Side-chain replacements in an antibody Fv against a phage tail protein

An arginine on a helix of the target, a phage tail protein from Gammaproteobacteria, is the most distinctive residue of this site. The starting antibody Fv meets it with aromatic rings and acidic side chains. Nothing here rests on binding measurements: all structures and effects are predicted.

Target sequence: MFEEEKTITLNKPLVLGTGDAAQTWAEITLREPNAGEIAKAQVGAATDTDITINLASAVTKVPRRAIEQLCQRDLRTVGAFFGQISDAGALEAGQS

Starting Fv: VH: QITLKESGPTLVKPTQTLTLTCTVSGFSLKYHGVHWIRQPPGKALEWLGVIDLKGGTEYNAAFMSRLTITKDNSKNQVVLTMNNMDPVDTATYYCARLKIFTFYLAYWGQGTLVTVSS VL: DIQMTQSPSSLSASVGDRVTITCKASQDIGIYVAWYQQKPGKAPKLLIYDASNRATGVPDRFSGSGYGTDFTFTISSLQPEDIATYFCQQDYTSVYTFGQGTKLEIK

Binder residues are marked HC for the heavy chain or LC for the light chain, and unmarked residues belong to the target. Numbering runs sequentially along each chain. Each mutant is compared with the reference, the best design up to that point.

Once LC Y32F is introduced, the Fv becomes a weaker binder in the prediction. The tyrosine lies against target R76, and phenylalanine keeps its ring while dropping the hydroxyl. The mutant cannot be placed reliably on the target, so contacts do not explain the loss.

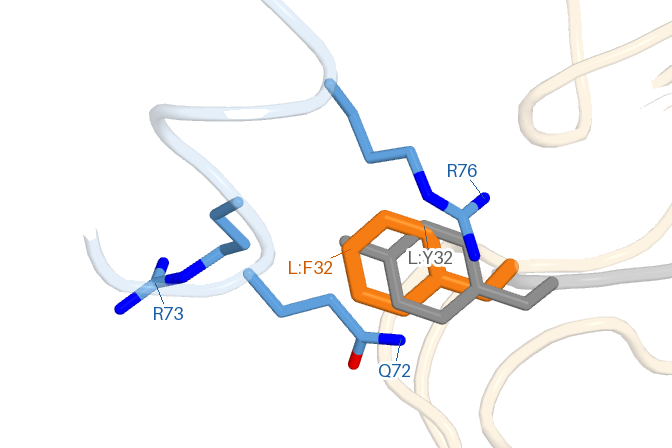
LC Y32F near target Q72, R73 and R76, with the old side chain gray, the new one orange and target residues blue. In every panel, a dashed line is a polar contact in that particular model; only those that persist from model to model count as bonds in the text.

As a variant of the reference, HC Y31N with LC Y32F is predicted to be a weaker binder. HC Y31 rests on target Q42, and asparagine offers less surface for such packing. The mutant's binding geometry is uncertain, however, and the LC replacement is already unfavorable alone, so the share of HC Y31N is unknown.

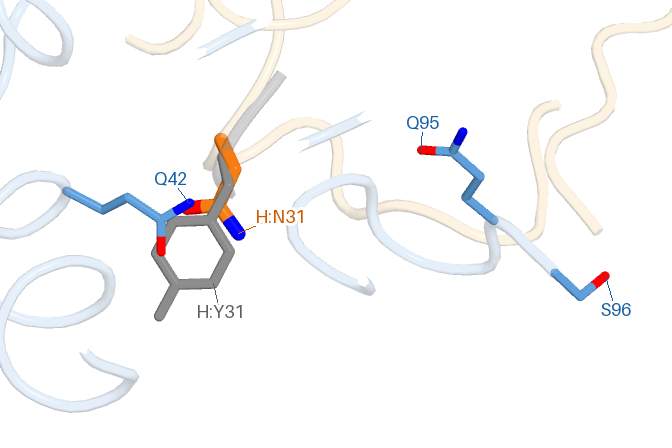
HC Y31N with target Q42, Q95 and S96.

Here HC K99N is examined. Predicted binding is greatly diminished by it. The lysine forms a hydrogen bond to target S86 and a salt bridge with D87. No dependable model of the new complex emerges, but a short, neutral asparagine cannot supply that ion pair, which probably contributes to the loss.

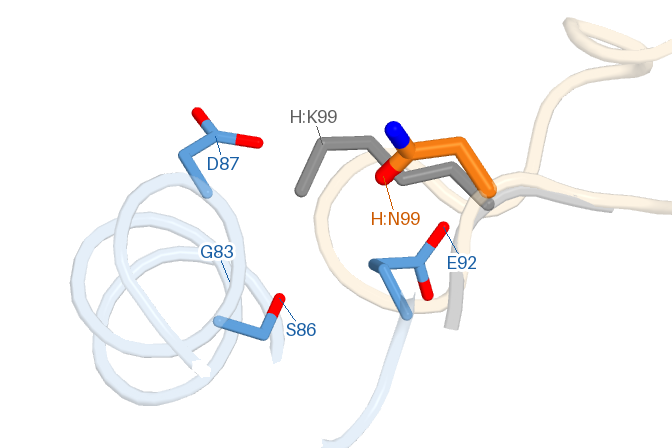
HC K99N laid onto the reference pose, with target G83, S86, D87 and E92.

The HC K54E change severely hurts computed binding. The lysine touches target A46 in a loop, while the glutamate's position is unresolved. Charge reversal may be responsible, although a contact with alanine does not explain so large an effect.

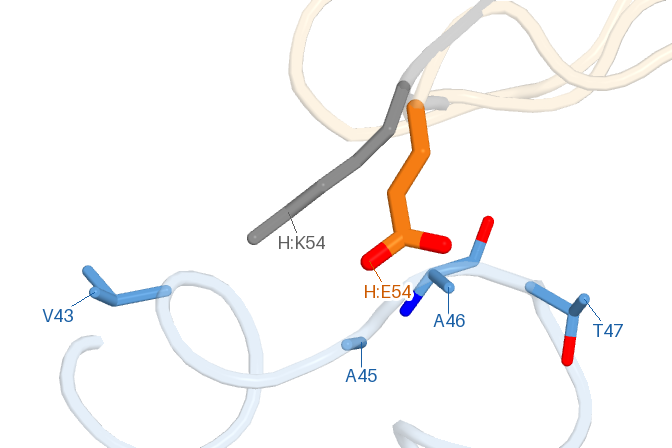
HC K54E laid onto the reference pose, with target V43, A45, A46 and T47.

With HC F103Q introduced, the Fv is expected to bind more weakly. The phenylalanine lies against target R76, and aromatic rings generally pack well on arginine. Flexible, polar glutamine plausibly gives poorer support, though its contacts cannot be assigned with confidence.

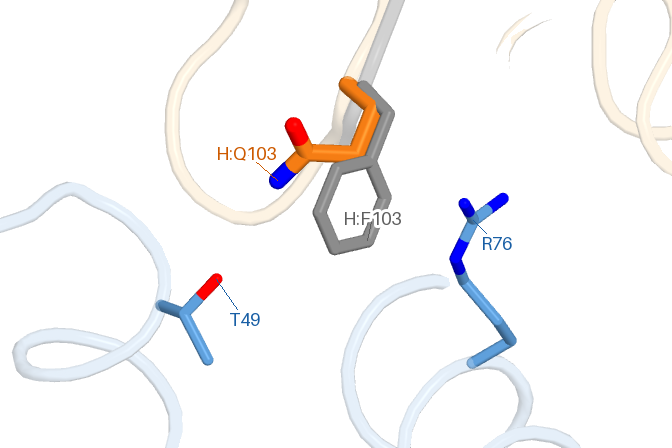
HC F103Q with target T49 and R76.

The mutant combining HC F103T and LC Y32E is predicted to be a far weaker binder than the reference. Both original rings contact target R76. Glutamate could in principle pair with arginine, but it apparently cannot make up for their removal, and no trustworthy arrangement of the complex is found.

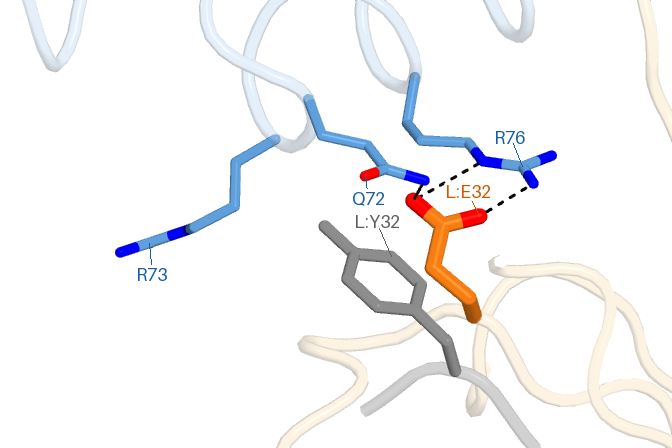
LC Y32E with target Q72, R73 and R76.

Here the replacement is HC Y31H. Modelled binding is diminished by it. Histidine, like asparagine, is smaller than tyrosine and may cover target Q42 less well, though its placement is too uncertain to confirm this. The starting Fv remains the reference.

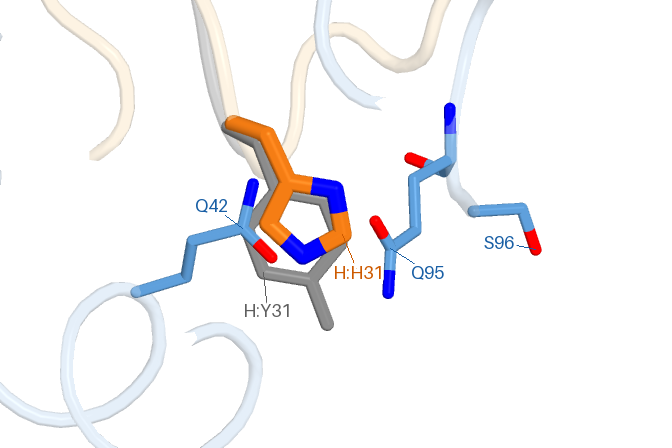
HC Y31H laid onto the reference pose, with target Q42, Q95 and S96.

The LC G30D change helps predicted binding. The glycine, in CDR-L1, has no lasting contact with the target, whereas aspartate forms a salt bridge with R73. Engaging another arginine on the helix that bears R76 is the likely source of the gain. This mutant becomes the reference.

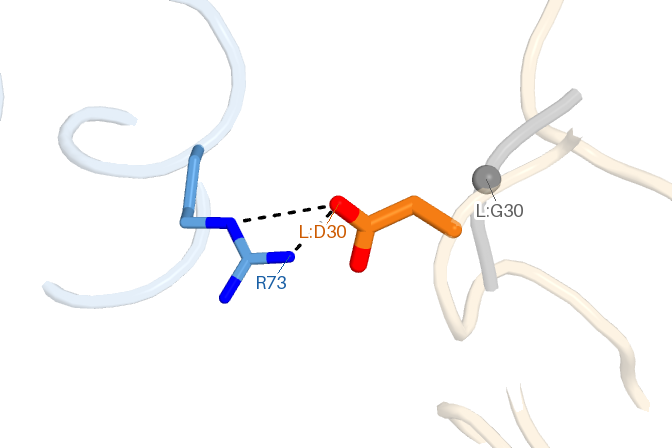
LC G30D with target R73.

Once HC Y104R and LC Y32F are introduced together, the Fv becomes a tighter binder in the model. HC Y104 only grazes target R76, and the arginine replacing it makes no persistent target contact. At LC position 32, the ring's contacts widen from R76 alone to Q72, R73 and R76. Yet LC Y32F is unfavorable in the starting Fv, so either its effect depends on its surroundings, which now include LC D30, or HC R104 helps in a way the contacts do not show. Both replacements pass into the reference.

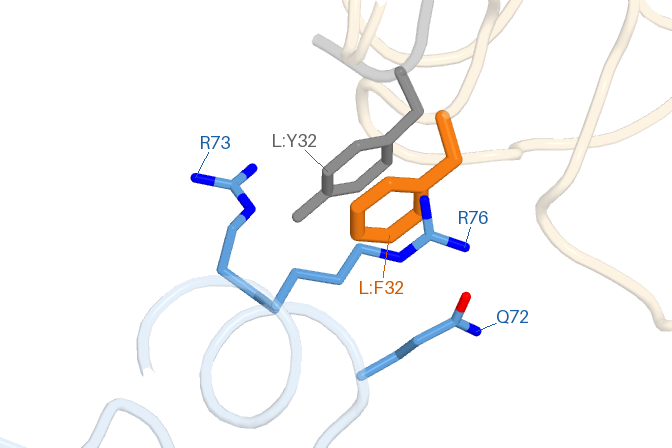
LC Y32F with target Q72, R73 and R76.

As a variant of this reference, HC R97V with HC K99R is computed to be a weaker binder. Both original CDR-H3 residues now form salt bridges with target E92, and HC R97 also hydrogen-bonds to its backbone. Valine keeps no hold on the target, and the new arginine pairs with D87 instead. HC F101 gains a contact with I51, but HC I2 and HC H32 lose contacts with E92, and HC F27 leaves A93. The loosened grip around E92 probably explains the decline, and neither replacement is kept.

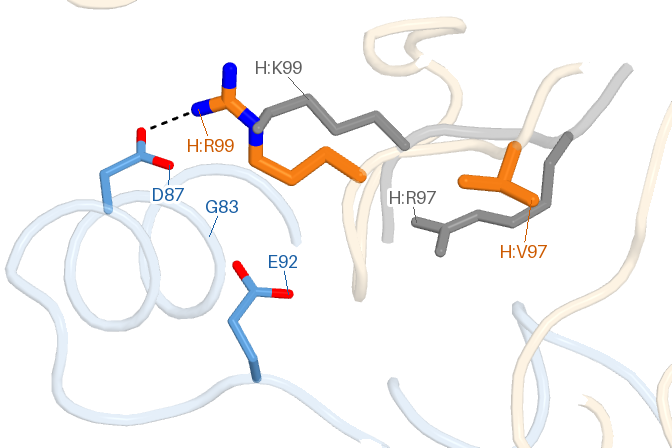
HC K99R and HC R97V with target G83, D87 and E92.

Here HC R97N is examined alone. Predicted binding is sharply diminished by it. Asparagine hydrogen-bonds to target Q95 but gives up both the salt bridge and the backbone bond to E92. The same surrounding contacts with E92 and A93 disappear, and HC F101 again reaches I51. A long, positive side chain here appears to organize the whole cluster, and the reference retains it.

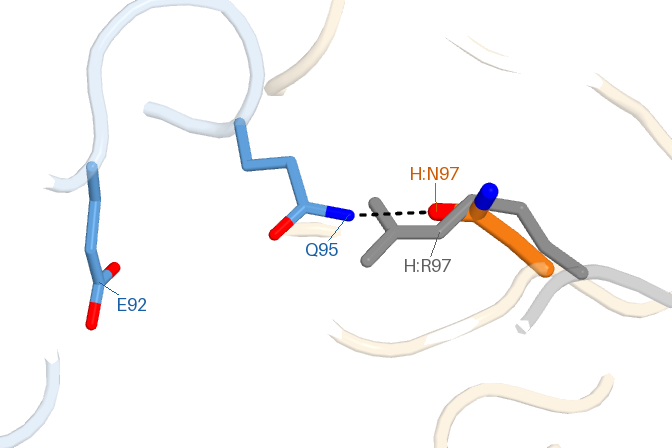
HC R97N with target E92 and Q95.

The HC G33S change helps modelled binding. The glycine, in CDR-H1, already hydrogen-bonds to target D48 through its backbone. Serine preserves that bond and adds one from its hydroxyl, which plausibly accounts for the improvement. Elsewhere, LC D30 settles against R73, while LC Y92 loses its packing against Q72. This mutant becomes the reference.

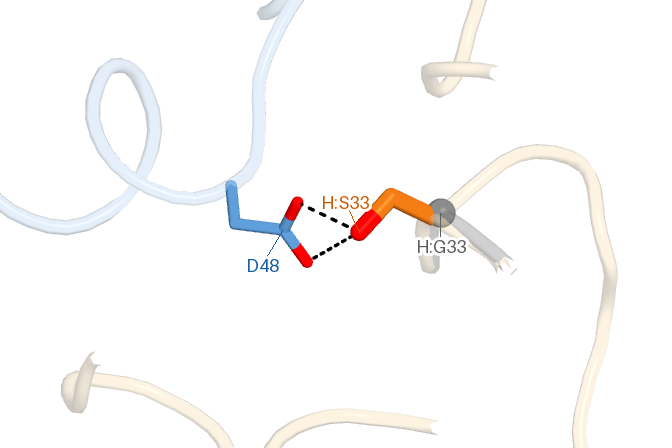
HC G33S with target D48.

Once HC I100A and LC Y92K are introduced, the Fv is predicted to bind about as well as before. Alanine still touches target E92 but lacks the backbone hydrogen bond made by isoleucine, and lysine keeps the tyrosine's backbone bond to Q72. Contacts of HC H32 with L91 and HC L98 with D48 lapse, as does the packing of LC D30 against R73. Why these losses cost so little is unclear. The reference is unchanged.

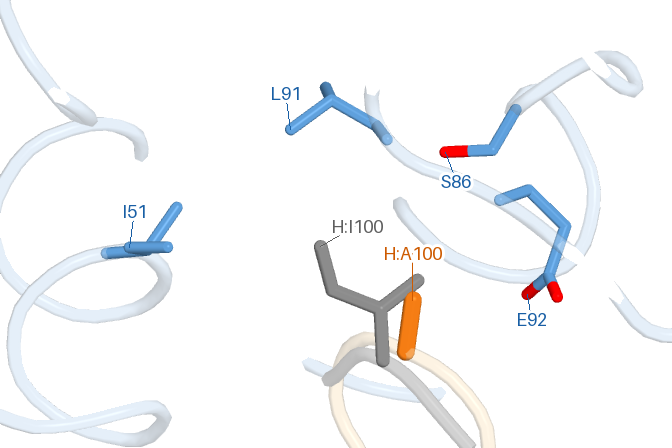
HC I100A with target I51, S86, L91 and E92.

As a single variant of the reference, LC Y92K is expected to be a roughly equally effective binder. Both residues bond to target Q72 through their main chain, which probably makes the choice of side chain unimportant. The replacement is not carried forward.

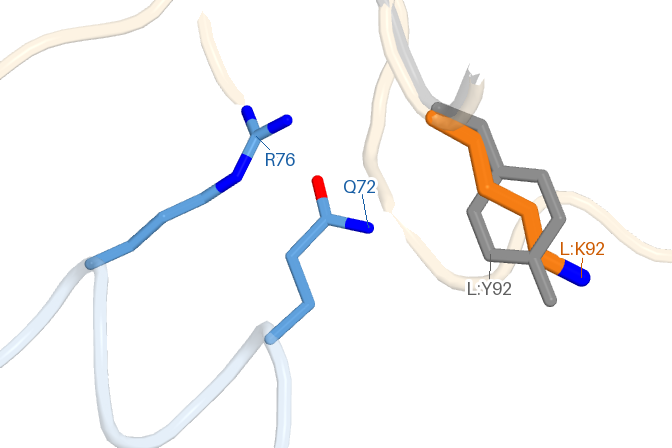
LC Y92K with target Q72 and R76.

Here HC Y31W and HC L53Q are examined together. Computed binding is greatly diminished by them. Tryptophan keeps the tyrosine's contacts with target Q42 and G94, adds V43 and Q95, and hydrogen-bonds to the Q95 backbone. Glutamine gains hydrogen bonds to D48 but loses the leucine's packing against A45 and I51 and its main-chain bond with A46. LC D30 also loses its packing against R73. A polar group in the leucine's partly hydrophobic seat may cost more than the new contacts return, but the two replacements cannot be separated. Neither is kept.

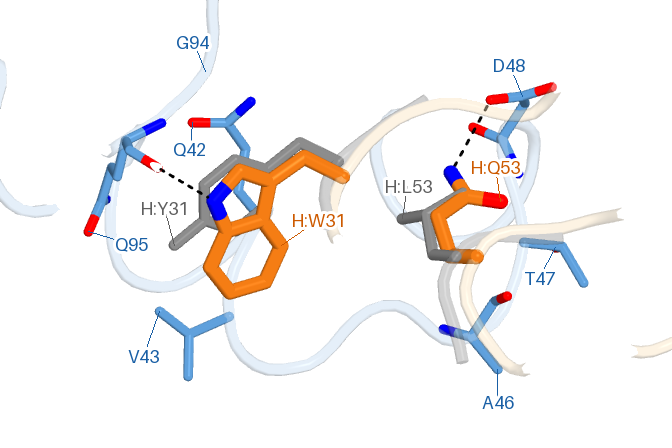
HC L53Q and HC Y31W with target Q42, V43, A46, T47, D48, G94 and Q95.

The best design overall carries HC G33S, HC Y104R, LC G30D and LC Y32F. It is predicted to bind far better than the starting Fv, and its interface is modelled with confidence.

Final Fv: VH: QITLKESGPTLVKPTQTLTLTCTVSGFSLKYHSVHWIRQPPGKALEWLGVIDLKGGTEYNAAFMSRLTITKDNSKNQVVLTMNNMDPVDTATYYCARLKIFTFRLAYWGQGTLVTVSS VL: DIQMTQSPSSLSASVGDRVTITCKASQDIDIFVAWYQQKPGKAPKLLIYDASNRATGVPDRFSGSGYGTDFTFTISSLQPEDIATYFCQQDYTSVYTFGQGTKLEIK

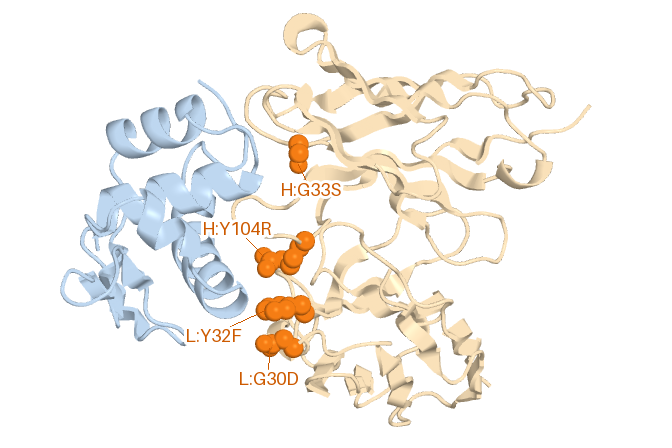
The final complex, with the target pale blue, the Fv pale orange and the side chains that differ from the start as orange spheres.

The predictions favor a binder that surrounds the target's helical arginines with acids and rings: LC D30 for R73, LC D50 and LC D91 for R76, and aromatic side chains at HC 103 and LC 32. Target E92 calls for positive partners, HC R97 and HC K99, supported by HC H32 and HC Y107, while D48 suits a small hydrogen-bond donor at HC 33. Hydrophobic packing comes from HC F101 against T52, L55, G79, F82 and L91, and from HC L53 against A45 to D48 and I51. HC 100 and LC 92 appear tolerant of the replacements tried.

The predictions disfavor removing the positive charge at HC 97 or HC 99, reversing it at HC 54, exchanging the rings beside R76 for nonaromatic polar side chains, shrinking HC Y31, and pairing tryptophan at HC 31 with glutamine at HC 53. Added contacts seem most useful when they leave the existing salt bridges and backbone bonds in place.